The target is a bacterial HMA domain-containing protein, with this sequence: MIQVKTSAKCAGCVAKIAEQLHTFLTPEQWSIDLSSPDKLLTVKADVPAEKVVEAVRAAGFKAELL

The starting binder is a nanobody, numbered sequentially along its chain: DVQLVESGGGLVQPGGSLRLSCAASESISRIDLMAWYRQGPGEQRELVAVILRNGATDYADSVKGRFTISRDNAKNMVYLLMSNLRPEDTAVYYCNRISGGPWGQGTQVTVSS

Co-folded model of the target and the binder:
Amino acid sequence: MIQVKTSAKCAGCVAKIAEQLHTFLTPEQWSIDLSSPDKLLTVKADVPAEKVVEAVRAAGFKAELL
Amino acid sequence: DVQLVESGGGLVQPGGSLRLSCAASESISRIDLMAWYRQGPGEQRELVAVILRNGATDYADSVKGRFTISRDNAKNMVYLLMSNLRPEDTAVYYCNRISGGPWGQGTQVTVSS
Repeated sequence: MIQVKTSAKCAGCVAKIAEQLHTFLTPEQWSIDLSSPDKLLTVKADVPAEKVVEAVRAAGFKAELL
Repeated sequence: DVQLVESGGGLVQPGGSLRLSCAASESISRIDLMAWYRQGPGEQRELVAVILRNGATDYADSVKGRFTISRDNAKNMVYLLMSNLRPEDTAVYYCNRISGGPWGQGTQVTVSS
């Protein structure tokens, strides 16, 4: 399980991140908890954690692997 | 896998309103995000509106103030209320999880006098 702290704060932010993630993940393999202060992205897939971080940054947001 | 079926399209006059429906085959309460896309003649599919599990929404600039996305988790439905429709809103509308595919059949909206 991969967890990434993100700077996402809105539905549009999540949609942009989703577009990047969906090049290598299915919608069932991830979620973002906007109710938390960390806006935590959780990924349940056998992929490199760096690829997840890169996807968030490519969408235009900060990412910190936990 | 969740199947999504669009309905509610039709022929409407400029300035008119329609409500599109998206029926999901499974509970949508766990699906983090649902979206409406549209594809006009000869155009690429574009994101129109998005709604998250917590109810947060966002819209394409071209539809802001005219369209409202909503979800009813108890009925496994996502809706798009379209108001003040214009000819440029003519398109096939799709609901999707921003998955890039597979796409449903969509529902045709035609805005013409």

Every complex described here is a computer model, and every binding outcome is a prediction rather than a measurement.

Is mutating the binder's isoleucine 31 to leucine, aspartate 32 to glutamine and arginine 53 to lysine an upgrade or a downgrade? A predicted upgrade. In CDR1, Leu31 reaches the target's Glu28, where isoleucine had no stable contact. Gln32 keeps aspartate's contact with the target's Ser31 and its hydrogen bond to the Ile32 backbone, and adds Val14 and Trp30. Position 53 makes no lasting contact either way. A longer, uncharged residue at 32 may suit this partly hydrophobic patch, though the mutations share the credit. This variant becomes the template, the best design so far.

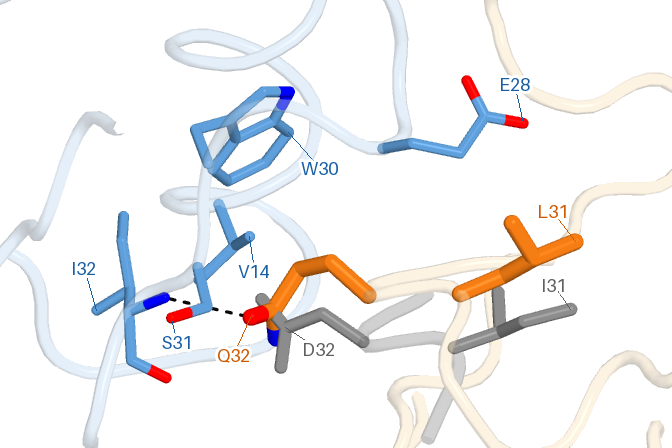
Aspartate 32 to glutamine and isoleucine 31 to leucine, with old side chains gray, new ones orange and the target's Val14, Glu28, Trp30, Ser31 and Ile32 blue. In every panel, a dashed line is a polar contact in that particular model; only those that persist from model to model count as bonds in the text.

Does changing leucine 52 to phenylalanine, threonine 57 to leucine and aspartate 58 to leucine improve binding? No, the prediction is a large regression, with no reliable placement on the target. In the template's CDR2, Leu52 rests against the target's Ala11, Val14 and Leu34, Asp58 hydrogen bonds to the Gly12 backbone, and Thr57 only grazes Ala11. A ring at 52 may fit poorly, but this step cannot separate the causes.

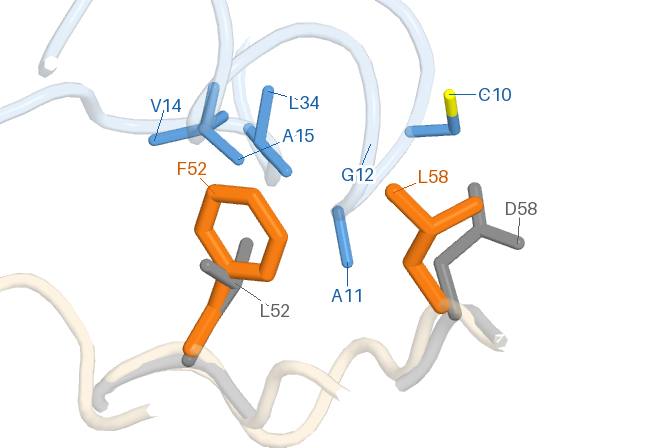
Leucine 52 to phenylalanine and aspartate 58 to leucine, overlaid on the earlier pose near the target's Ala11, Gly12, Val14 and Leu34.

How is binding affected by leucine 52 to glycine, aspartate 58 to asparagine and arginine 97 to serine? Very negatively in the model, which finds no convincing arrangement. Glycine removes the hydrophobic side chain at 52, while serine in CDR3 cannot form Arg97's salt bridge with the target's Glu28. Position 58 also loses its charge, so the blame is unclear.

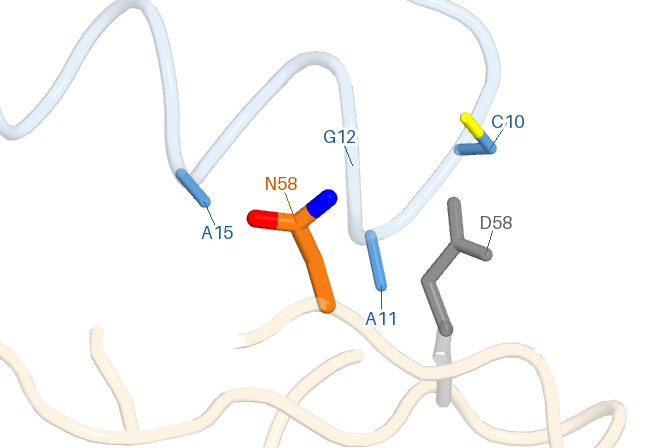
Aspartate 58 to asparagine, with the target's Cys10, Ala11, Gly12 and Ala15.

Suppose we mutate alanine 56 to methionine and glycine 101 to serine: would that be an upgrade? Yes, a predicted upgrade. Ala56 in CDR2 only brushed the target's Ala11, whereas the long, flexible Met56 settles against Cys10 and Leu34 in the target's loops. Position 101 has no stable contact before or after, making methionine the likelier contributor. Both mutations join the template.

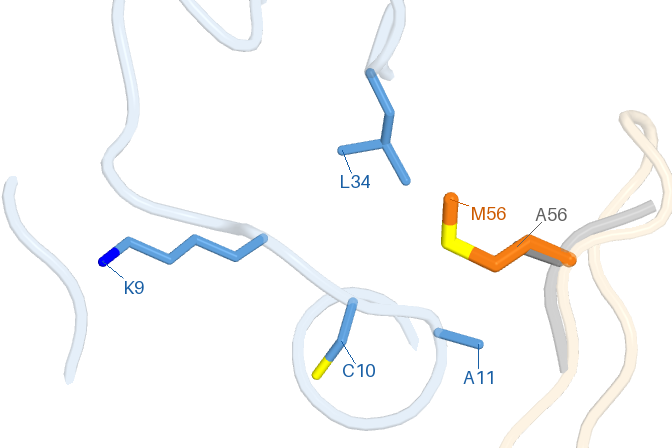
Alanine 56 to methionine, with the target's Lys9, Cys10, Ala11 and Leu34.

Is the variant with asparagine 54 to arginine and arginine 97 to lysine an upgrade or a downgrade? A computed downgrade. Lys97 preserves both the contact with the target's Pro27 and the salt bridge to Glu28. Position 54 stays peripheral, skimming the target's Ser35 instead of Leu34. The contacts do not explain the loss, and the template stands.

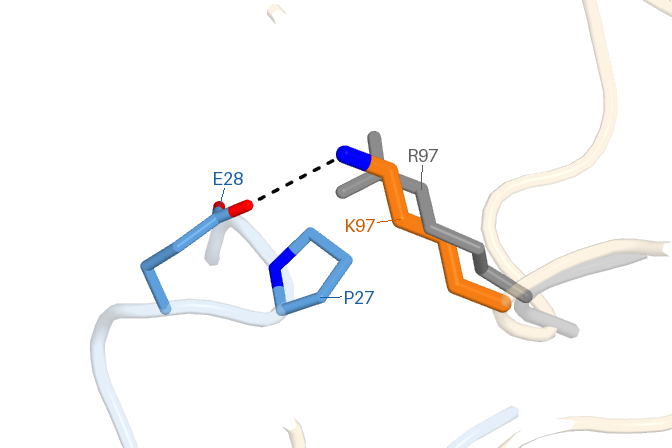
Arginine 97 to lysine, with the target's Pro27 and Glu28.

Does aspartate 58 to asparagine, on its own, improve binding? No, predicted binding is about the same. Asn58 still lies against the target's Ala11 and Gly12, but the hydrogen bond to the Gly12 backbone disappears, as does the binder's Val50 contact with Ala11. Neither that bond nor the negative charge appears essential. The template keeps aspartate.

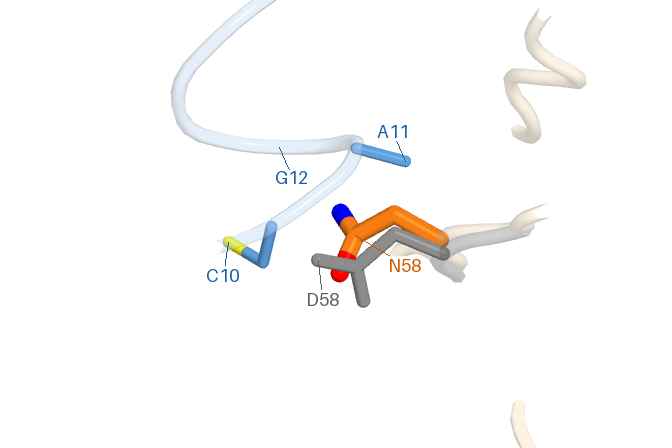
Aspartate 58 to asparagine, with the target's Cys10, Ala11 and Gly12.

How does arginine 97 to isoleucine affect binding? Positively, according to the prediction. The salt bridge with the target's Glu28 goes, but Ile97 stays against Pro27 and its backbone hydrogen bonds to His22. The binder's Leu31 also gains the target's Pro27, and its Leu33 gains Ala18. Salt bridges near solvent often contribute little, and compact hydrophobic contact seems worth more here. Ile97 enters the template.

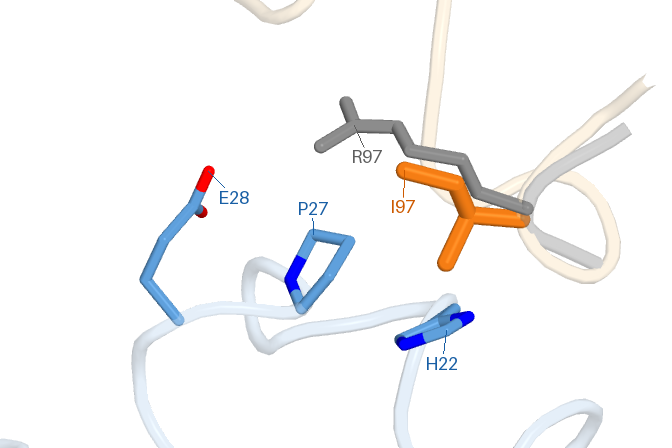
Arginine 97 to isoleucine, with the target's His22, Pro27 and Glu28.

Would swapping glutamine 32 to tyrosine, asparagine 54 to lysine and isoleucine 97 to arginine be an upgrade? No, a predicted downgrade. Tyr32 covers more of the target than glutamine now does, adding Val14 and Ser31, and Lys54 remains at the edge. Arg97 restores the salt bridge, but the binder's Leu31 loses the target's Pro27 and Glu28. Undoing the previous gain could explain the result, so tyrosine is not necessarily at fault.

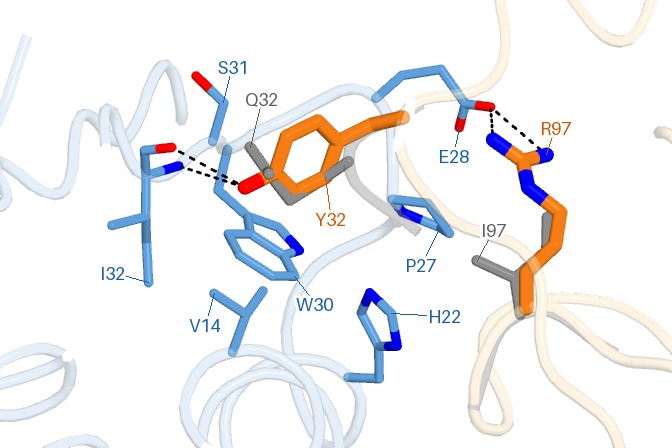
Glutamine 32 to tyrosine and isoleucine 97 to arginine, with the target's Val14, His22, Pro27, Glu28, Trp30, Ser31 and Ile32.

Upgrade or downgrade: valine 50 to isoleucine, leucine 52 to valine and isoleucine 98 to tryptophan? A large predicted downgrade, without a dependable model of the complex. All these positions face a target helix: Val50 meets Ala15, Leu52 meets Ala11 and Val14, and Ile98 meets Ala18 and Glu19. The replacements remain hydrophobic, suggesting that size and shape matter too.

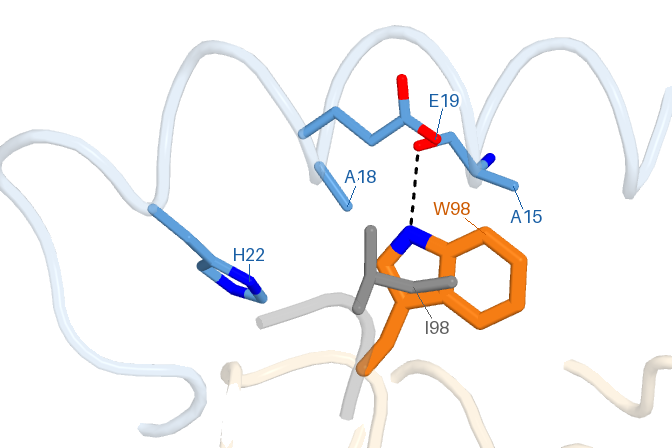
Isoleucine 98 to tryptophan, with the target's Ala15, Ala18, Glu19 and His22.

Does aspartate 58 to tyrosine with glycine 100 to aspartate represent an improvement? No, a large computed regression. Tyr58 stays on the target's Ala11 and Gly12 without the hydrogen bond, and Asp100, like glycine, only grazes His22. The binder's Leu31 loses the target's Pro27 and Glu28. Asparagine lost the same bond harmlessly, so likelier causes are tyrosine's bulk or replacing flexible glycine with a charged residue.

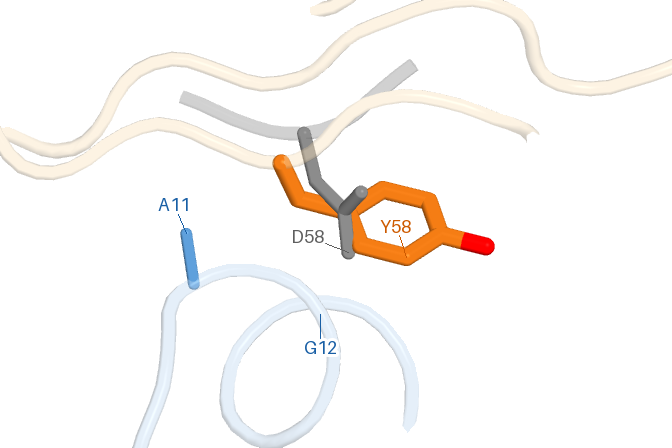
Aspartate 58 to tyrosine, with the target's Ala11 and Gly12.

What happens to binding with leucine 33 to valine, leucine 52 to isoleucine and isoleucine 98 to aspartate? It is predicted to fall sharply. Val33 trades the target's Ala18 for Val14, and Ile52 keeps leucine's partners. Asp98 stays near the target's Ala18 and reaches Trp30, but loses Glu19 and the backbone hydrogen bond to His22. New polar contacts, including a salt bridge from the binder's Arg30 to the target's Glu28, do not compensate. Placing a charge against a hydrophobic surface is a plausible cost.

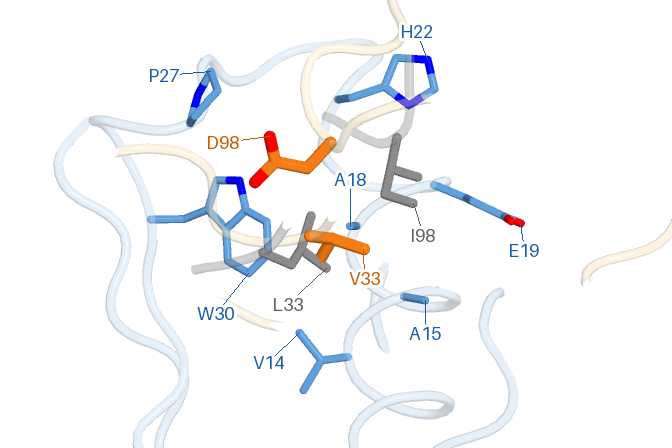
Isoleucine 98 to aspartate and leucine 33 to valine, with the target's Val14, Ala15, Ala18, Glu19, His22 and Trp30.

Suppose we make only leucine 52 to phenylalanine: is that an upgrade? No, a large predicted downgrade. The ring keeps the target's Val14 and reaches Ile32 and Leu34, but leaves Ala11. The binder's Asp58 also loses that alanine, and its Leu33 loses Ala18. Phenylalanine seems to disturb the fit along the helix, which may also explain the earlier result with this mutation.

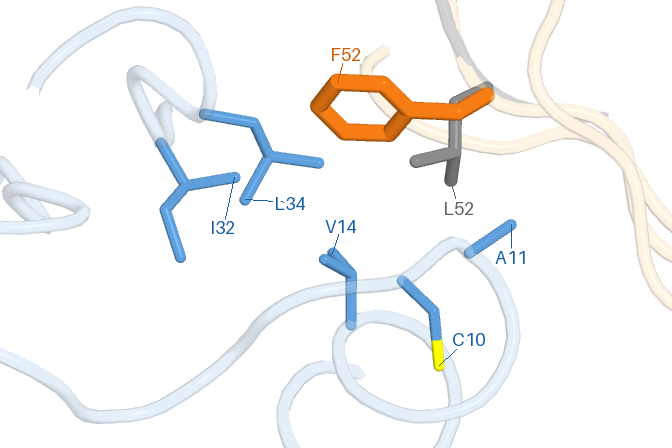
Leucine 52 to phenylalanine, with the target's Cys10, Ala11, Val14, Ile32 and Leu34.

Is valine 50 to methionine an upgrade or a downgrade? A large downgrade in the model. Valine touched the target's Ala15, and methionine spreads onto Ala11 and Gly12 as well. Meanwhile the binder's Asp58 loses Ala11 and its hydrogen bond to Gly12, and Leu33 loses the target's Ala18. The longer side chain probably crowds a spot where the surfaces already sit close.

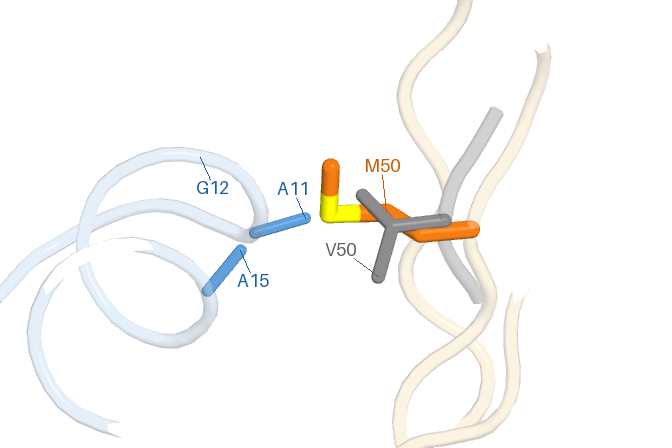
Valine 50 to methionine, with the target's Ala11, Gly12 and Ala15.

Does glycine 100 to tyrosine improve binding? No, it is a predicted regression. Glycine scarcely met the target, while tyrosine lies against its His22, Thr26 and Pro27. However, the binder's Leu31 loses the target's Glu28, and its Val50 loses Ala15. The ring may shift the binder, or CDR3 may need glycine's backbone freedom.

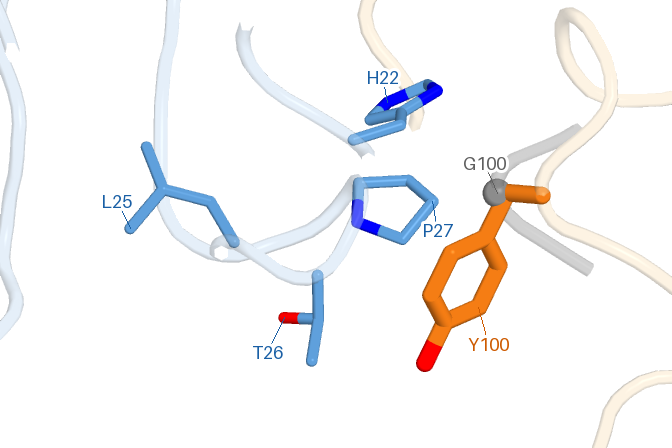
Glycine 100 to tyrosine, with the target's His22, Leu25, Thr26 and Pro27.

How is binding affected by glutamine 32 to methionine, threonine 57 to phenylalanine and aspartate 58 to methionine? Positively, the model predicts. Met32 gives up the hydrogen bond to the target's Ile32 backbone, but extends beyond Trp30 to Val14, Ser31, Ile32 and Leu34. Phe57 only brushes the target's Ala11, and Met58 loses aspartate's hydrogen bond and sits loosely by Ala11 and Gly12. Broader hydrophobic contact at 32 is the likeliest benefit, though it is not tested alone. All three mutations enter the template.

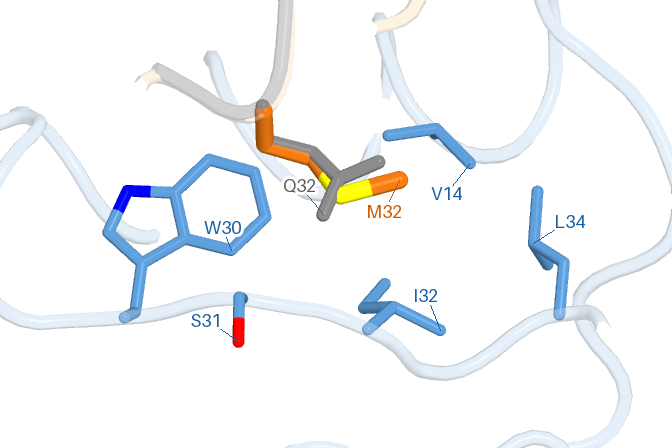
Glutamine 32 to methionine, with the target's Val14, Trp30, Ser31, Ile32 and Leu34.

Would leucine 52 to methionine, isoleucine 98 to aspartate and serine 99 to alanine be an upgrade? No, a large predicted downgrade, with no trustworthy binding arrangement. Ser99 only skimmed the target's His22, so suspicion falls on replacing Leu52 and Ile98, which both rest on the target's helix. The template is unchanged.

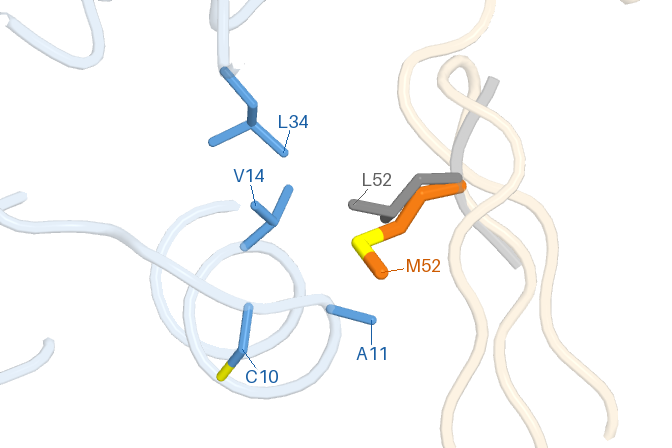
Leucine 52 to methionine, overlaid on the earlier pose near the target's Cys10, Ala11, Val14 and Leu34.

The best design overall carries Leu31, Met32, Lys53, Met56, Phe57, Met58, Ile97 and Ser101. It has a confidently modeled interface and is predicted to bind far better than the starting nanobody.

Its sequence is: DVQLVESGGGLVQPGGSLRLSCAASESISRLMLMAWYRQGPGEQRELVAVILKNGMFMYADSVKGRFTISRDNAKNMVYLLMSNLRPEDTAVYYCNIISGSPWGQGTQVTVSS

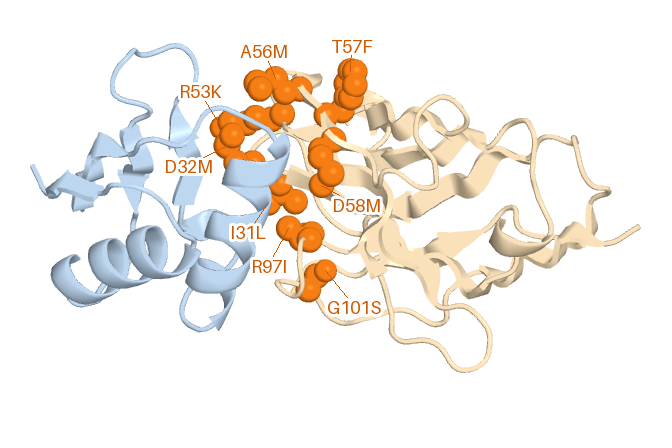
The whole final complex, with the target pale blue, the binder pale orange and side chains that differ from the start as orange spheres.

The predictions favor a binder that fits closely against the target's helix from Ala11 to His22, using modest aliphatic side chains. The binder's Leu33, Val50, Leu52 and Ile98 do this job, and every variant that alters them fares far worse, although only positions 50 and 52 are tested alone. The backbones of Ile97 and Ile98 supply hydrogen bonds to the target's His22.

Around that core, the models favor more hydrophobic contact: flexible methionine at binder position 32 across the target's Trp30 to Leu34, methionine at 56 by the target's Cys10, and Leu31 and Ile97 against the target's Pro27. The salt bridge to the target's Glu28 appears dispensable, as does the hydrogen bond from binder position 58.

The predictions argue against extra bulk at binder positions 50 and 52, against replacing Gly100 and, less certainly, against a negative charge at 98. A larger side chain that touches more of this target can still lower predicted binding, apparently by unsettling its neighbors.